Researcher: The site on this MaoC-like domain-containing protein from Actinomycetes mixes charged arginines with oily side chains, across both helices and strands. How can a nanobody satisfy both kinds of chemistry?

The target is: MSARIEVRVGDVIAAGPRRTGYPEWNRFAAVNDEFVPIHMDDDEGRRAGYPGAIAMGRLQWSYAHRMLREWQPGARVVALALQFRGPTLRGALFDVKARVTEVREEAGDRVVDLALWIEDEAGTVLAPGTATVAVPARRRDGRASAAEDQR

The starting nanobody, numbered sequentially along its chain, is: QVQLVESGGGLAKPGGSLRLSCVATGTFNFIGDAGWYRQAPGKDRELVAEIANDGSTVYADSVKGRFTISRDDAKNAVYLQMSDLKSEDTAVYYCNIEGFSFDPDIVLLRDYWGQGTRVTVSS

Computed backbone of the complex, before any changes:
Amino acid sequence: MSARIEVRVGDVIAAGPRRTGYPEWNRFAAVNDEFVPIHMDDDEGRRAGYPGAIAMGRLQWSYAHRMLREWQPGARVVALALQFRGPTLRGALFDVKARVTEVREEAGDRVVDLALWIEDEAGTVLAPGTATVAVPARRRDGRASAAEDQR
Amino acid sequence: QVQLVESGGGLAKPGGSLRLSCVATGTFNFIGDAGWYRQAPGKDRELVAEIANDGSTVYADSVKGRFTISRDDAKNAVYLQMSDLKSEDTAVYYCNIEGFSFDPDIVLLRDYWGQGTRVTVSS
């Protein structure tokens, strides 16, 4: 059972620093049938104009999705968009962060808009974006069972 | 824009069967997680069944063993086979679909809902 947590404009959340490489990327490729050379081989990344192999945009997006779900258990992610402007290299540290930009009530749900972004260790924004989550007044929507997130 | 078209509702007798269909059209690359929800008059909307992109499913306790959710990604469709219908299954049923859209540099998920299809189970 989740208690409704007070959410205010200006609140900041972060997933915490993370590194990924071929183990994470290959697992994601196998699950999503996304076998693209620039994610699998440093030489292919360089041929594409990067310093080496780069992380998949969809994988990086999935970390943002997880962060939102963990921040507000029981919430439904209504929208989540990221625009990738810079690569995340193999083994590089990155963090997903967000700031609450609006809070409103719609049909008994608390609806929260956020700005979010992925940044590297130096604080350079690799991917800006936006999100909207709906937090029900009570735990009555089935998409957001917190008990099923333990893996 | 994405549009969901629901069909298959109607009147059934107790113990009967119905099959609901939800077809998504519009500008998106594929369906992520999808599900069926229902709302009886005067009650809150509740989950009936959910099916993830990988095919895994979750069912409300009240429908386990009687309802089956499935998906056909080639048709962008989600189905709910309802068997052994009971009067308490009477409700408006809503399809819910996550739509993923990819541009070269953009990844977007958006949540979509159908208009609803009525199911009535009565003697």

Modeller: All the structures and outcomes I describe are computational predictions, plausible but not measured. The starting nanobody has no reliable placement on the target. Each mutant is compared with the template, the best design so far.

Researcher: What does I97T+L108N do in the binder's CDR3 loop?

Modeller: The modelled interaction gets weaker. Both substitutions make oily residues polar, but neither design docks convincingly, so the comparison is uncertain and contacts cannot explain it. The template stays.

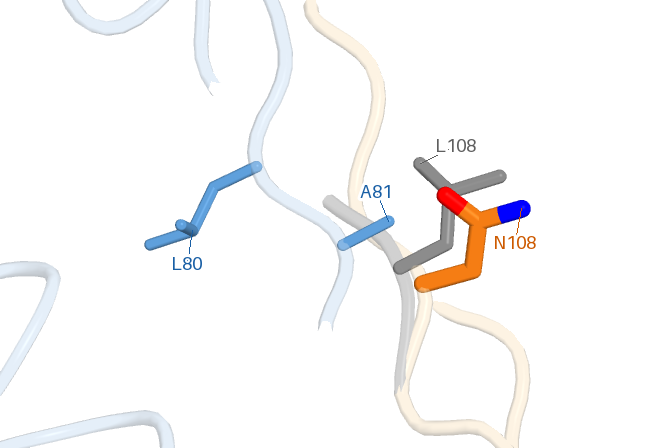
L108N near target L80 and A81, with the old side chain gray, the new one orange and target residues blue. Only one of the repeated predictions is pictured each time, with dashes for its possible hydrogen bonds; the text counts only contacts that most of the models share.

Researcher: And D111I, further along CDR3?

Modeller: The modelled interaction gets much stronger, and a credible pose appears. I111 rests against target R76 and V78, and its backbone hydrogen-bonds to that of V78. Isoleucine favors an extended backbone and offers more nonpolar surface than aspartate, which may help the loop lie along this strand. This becomes the template.

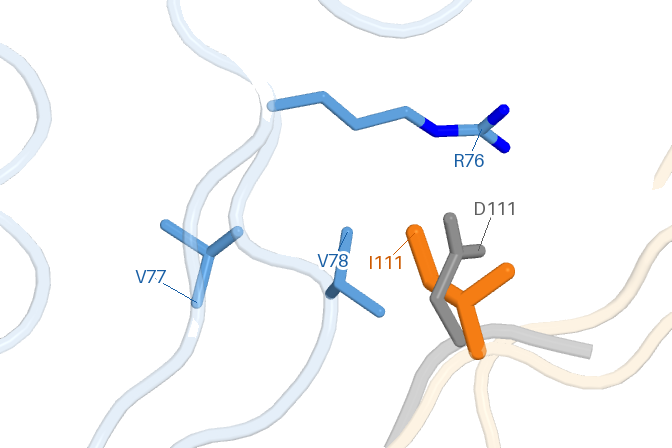
D111I beside target R76, V77 and V78.

Researcher: What happens with D105G, also in CDR3?

Modeller: It greatly weakens the modelled interaction. Binder D105 pairs its backbone with target F84, whereas the mutant has no dependable pose. Glycine could make the same bond, so its extra flexibility may be the cost. The template keeps D105.

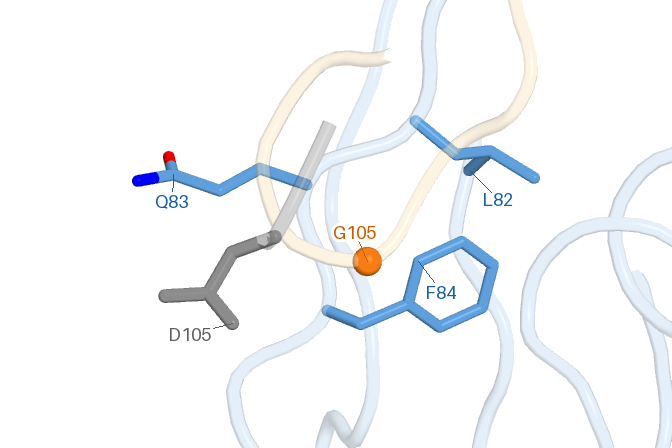
D105G laid onto the earlier design's pose, near target L82, Q83 and F84.

Researcher: How about F102D+L109I in that loop?

Modeller: The modelled interaction is far weaker, with no settled pose. In the template, F102 leans on target R58, while L109 touches target W61 and pairs with the backbone of target L80. Losing the ring or branching closer to the backbone could each disturb this, and I cannot separate them. Neither is kept.

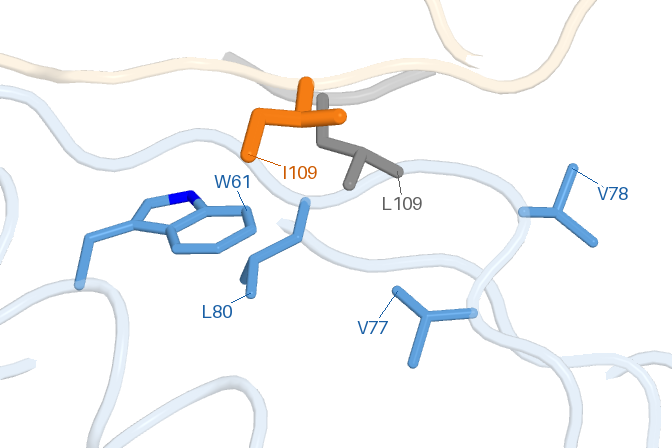
L109I laid onto the earlier design's pose, near target W61, V77, V78 and L80.

Researcher: What if the charge is reversed with D105K?

Modeller: The predicted interaction weakens sharply. The pose becomes unreliable, including the backbone bond to target F84. A positive charge may be unwelcome near an arginine-rich site, but D105 has no salt bridge to lose, so the contacts leave this unexplained. The template stands.

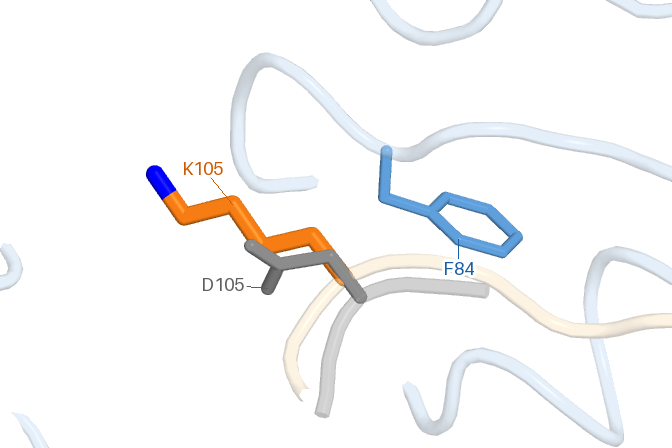
D105K near target F84.

Researcher: What about I111G?

Modeller: The modelled interaction gets much weaker, and docking is no longer convincing. Glycine removes the side chain that covers target R76 and V78, and probably loosens the backbone that pairs with V78. I111 stays.

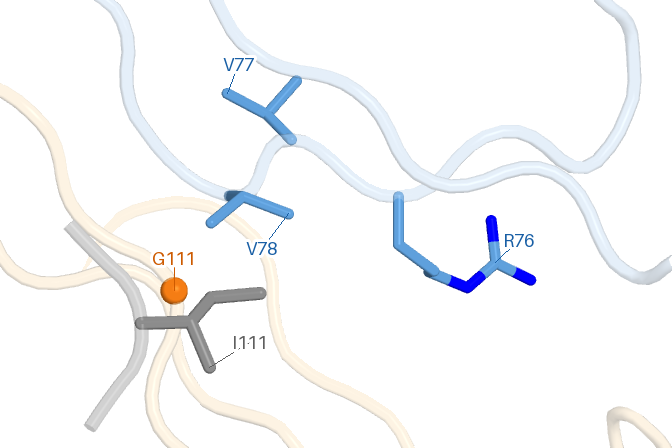
I111G beside target R76, V77 and V78.

Researcher: How does F100I+L109S fare, both in CDR3?

Modeller: It strengthens the modelled interaction. Both smaller residues still touch target W61, and S109 adds a hydrogen bond to the backbone of target L80 alongside the existing pairing. The pose shifts: binder F30 meets target R58, binder D33 and E50 form salt bridges with target R69, and binder N96 loses its hydrogen bond to target R76. Less bulk around W61 may allow this reseating, though neither substitution can take sole credit. Both enter the template.

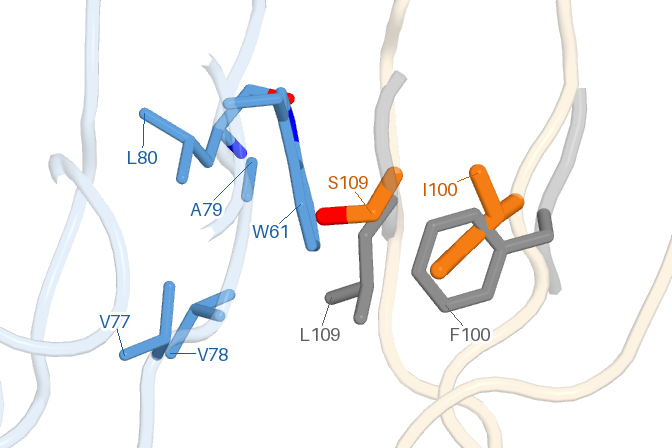
F100I+L109S with target W61, V77, V78, A79 and L80.

Researcher: And D54E+S109Q, spanning CDR2 and CDR3?

Modeller: The modelled interaction is essentially unchanged. Binder position 54 has no lasting target contact with either acid. Q109 keeps the backbone pairing with target L80 and touches that residue, while trading serine's other contacts for hydrogen bonds to target W61 and the backbone of target V77. The pose moves, bringing binder F30 against W61. The exchange seems to be even, and the template stays.

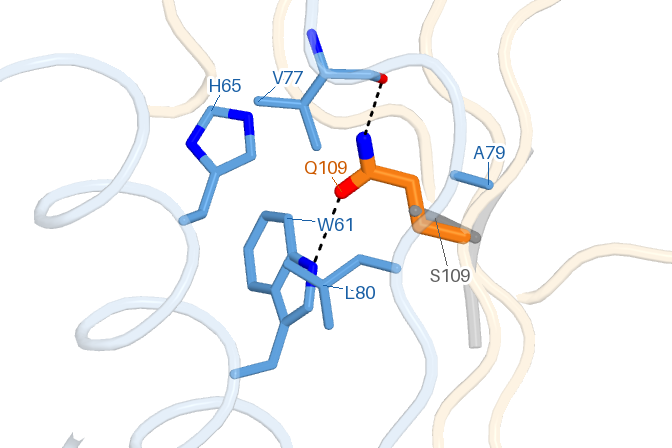
S109Q among target W61, H65, V77, A79 and L80.

Researcher: What does I106L do in CDR3?

Modeller: The modelled interaction gets weaker. Either isomer lies against target Q83. Binder D105 gains a backbone hydrogen bond to Q83, but binder F102 comes away from target R58. The different branching may rearrange the loop at the expense of that ring contact. I106 is retained.

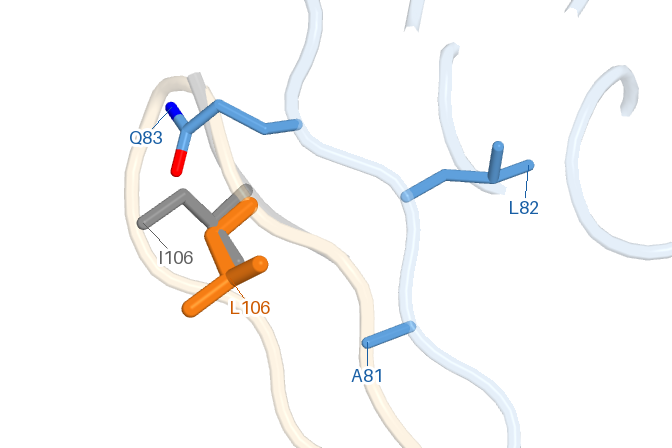
I106L near target A81, L82 and Q83.

Researcher: And the same swap as I100L?

Modeller: This weakens the predicted interaction. Leucine touches target W61 just as isoleucine does, and binder E98 now reaches that ring too, so the contacts offer no clear reason. The template keeps I100.

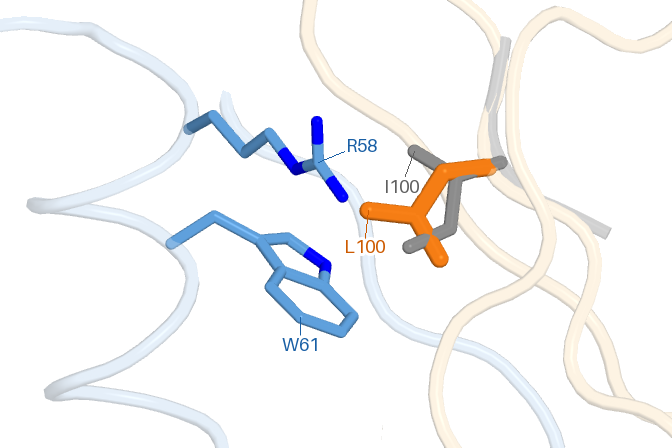
I100L beside target R58 and W61.

Researcher: What comes of I111E?

Modeller: The modelled interaction gets stronger. In the current pose, I111 touches target V78 and pairs with its backbone. Glutamate preserves both contacts and adds a salt bridge to target R76, although binder S109 loses its extra hydrogen bond to target L80. Glutamate's longer chain probably lets it cover the valine while reaching the arginine. The starting aspartate is shorter, but it also sits in a different background. E111 joins the template.

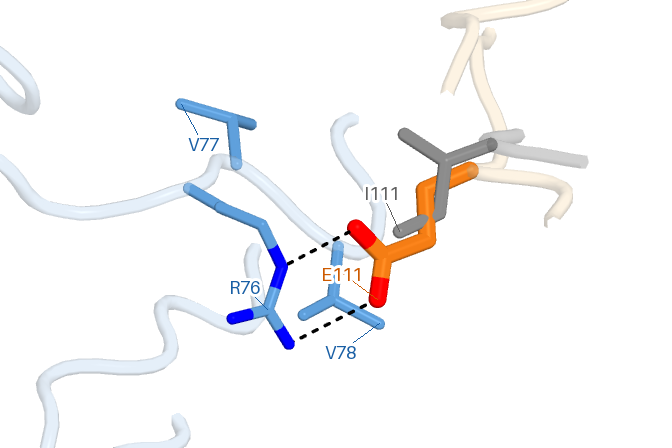
I111E beside target R76, V77 and V78.

Researcher: How about E98D+R110K, which preserves both charges in CDR3?

Modeller: The modelled interaction becomes far weaker. D98 keeps the hydrogen bond to target H65 but loses the close packing that E98 has with it. Binder position 110 only grazes target V78 and A79 either way. The pose shifts, and new links from binder D44 to target R140 and binder S109 to target W61 do not compensate. The shorter acid is a plausible cause, but it is not isolated. Both are dropped.

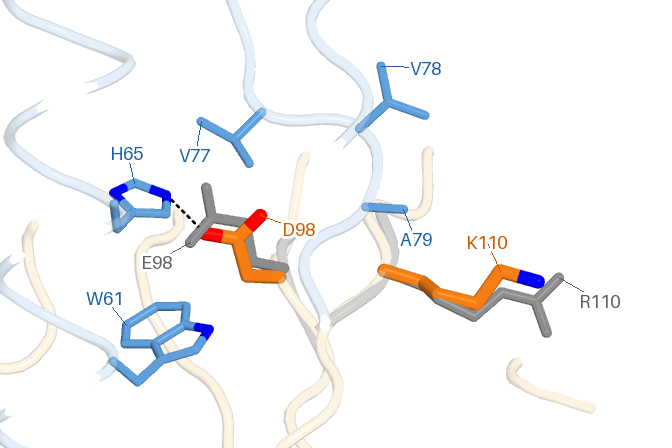
E98D+R110K with target W61, H65, V77, V78 and A79.

Researcher: What does I100L do on the present template?

Modeller: This time the modelled interaction holds steady. Both residues sit against target W61, with no change elsewhere. The earlier penalty may depend on the background, but leucine brings no advantage in either, so I100 stays.

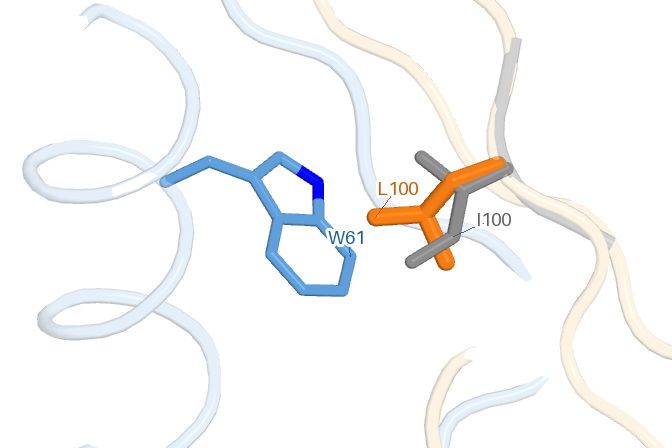
I100L beside target W61.

Researcher: And D105L+I106L together?

Modeller: They leave the predicted interaction about the same. In a shifted pose, L105 keeps the backbone pairing with target F84, touches that residue and adds a backbone hydrogen bond to target Q83. L106 still meets Q83. The new contacts might offset a cost from I106L, and an acid at 105 appears dispensable in this combination. The template is unchanged.

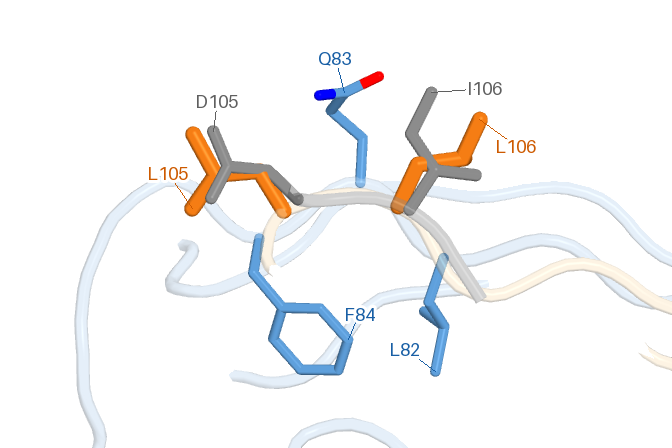
D105L+I106L along target L82, Q83 and F84.

Researcher: What about N53D+E111S, in CDR2 and CDR3?

Modeller: The modelled interaction gets weaker. Binder position 53 exchanges a hydrogen bond with target R58 for a salt bridge. S111 keeps the contacts with target V78 but loses the salt bridge to target R76, and binder Y37 also leaves R76. The losses around R76 may outweigh the gain at R58, though the substitutions come together. Neither is carried forward.

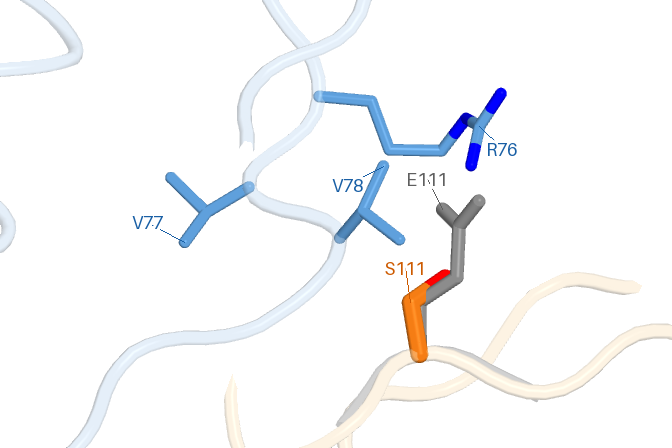
E111S beside target R76, V77 and V78.

Researcher: What happens with S109Y?

Modeller: A much weaker interaction is predicted, with no trustworthy pose. Serine fits against target W61 while pairing with the backbone of target L80. Leucine and glutamine also fit here, so tyrosine's large, rigid ring probably exceeds the available room. S109 remains.

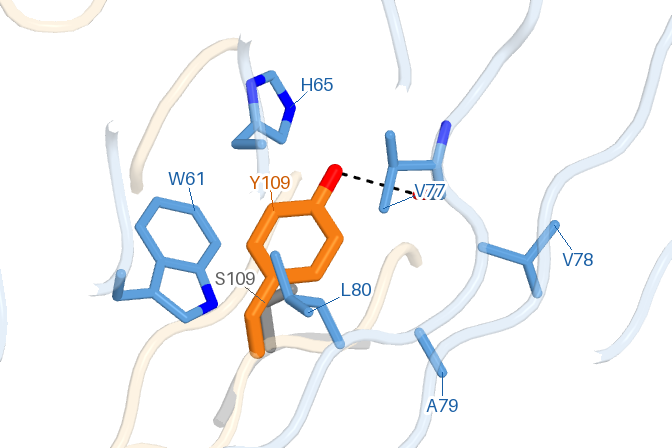
S109Y among target W61, H65, V77, V78, A79 and L80.

Researcher: And D105M+V107T in CDR3?

Modeller: The pair weakens the modelled interaction, and the pose moves. M105 retains the backbone bond to target F84. Binder V107 nestles among target G57, W61 and F84, but threonine touches only W61 of these, while still pairing with the backbone of target L82. A hydroxyl may suit this nonpolar niche poorly, although methionine could contribute too. The template stays.

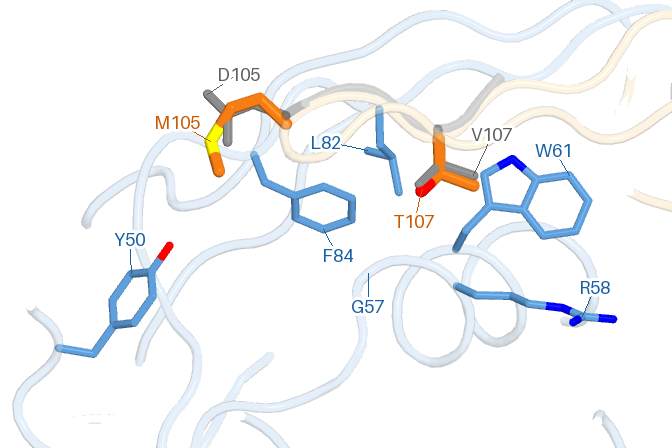
D105M+V107T with target Y50, G57, R58, W61, L82 and F84.

Researcher: What does restoring leucine with S109L do?

Modeller: The modelled interaction hardly changes. L109 keeps the contacts with target W61 and L80 and also reaches target V77 and A79. As the pose shifts, binder V107 gains a backbone hydrogen bond to W61 but leaves target G57 and F84. Gains and losses seem to cancel, so serine is kept without appearing essential.

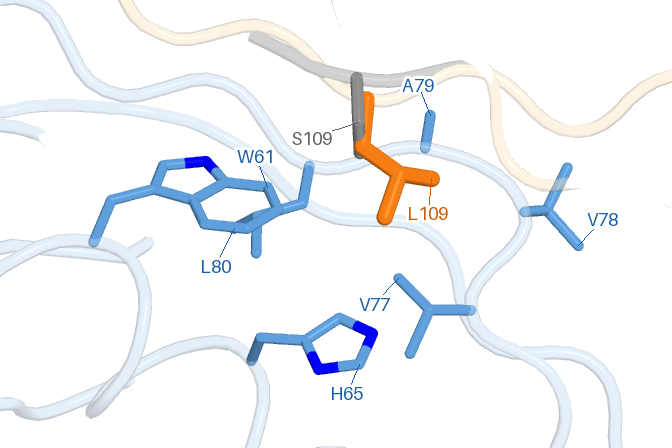
S109L among target W61, H65, V77, V78, A79 and L80.

Researcher: Which design is best overall?

Modeller: The one carrying F100I+L109S+D111E relative to the start. Its modelled interaction is far stronger, and its interface is confidently predicted.

Its sequence is: QVQLVESGGGLAKPGGSLRLSCVATGTFNFIGDAGWYRQAPGKDRELVAEIANDGSTVYADSVKGRFTISRDDAKNAVYLQMSDLKSEDTAVYYCNIEGISFDPDIVLSREYWGQGTRVTVSS

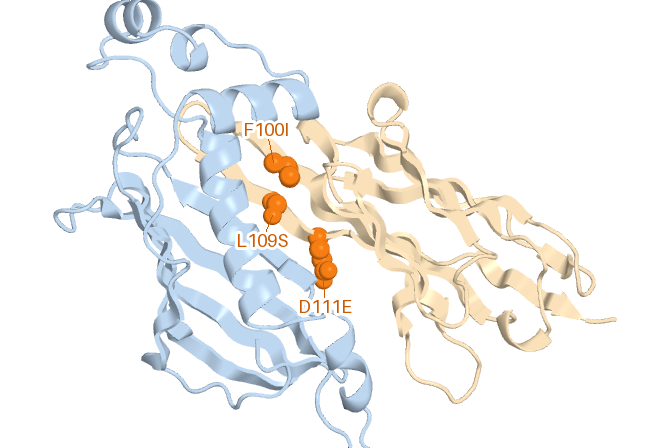
The final complex, with the target pale blue, the binder pale orange and side chains that differ from the start as orange spheres.

Researcher: What does this target want from a binder?

Modeller: The predictions favor an extended CDR3, with binder positions 105, 107, 109 and 111 pairing their backbones with target F84, L82, L80 and V78. Around target W61, they favor aliphatic side chains at binder 100 and 107 and a small or flexible one at 109. Binder I106 and L108 supply nonpolar contact with target Q83 and A81.

Long acids suit the polar parts, with binder E111 at target R76 and binder E98 at target H65. Binder D33 and E50 pair with target R69, and binder F30 and F102 cover target R58, though none of these four is varied alone.

The predictions argue against glycine at binder 105 or 111, lysine at 105 and tyrosine at 109. Less certainly, they discourage shortening the glutamates or making 102 or 107 polar. Added contacts seem to help mainly when the existing loop packing survives.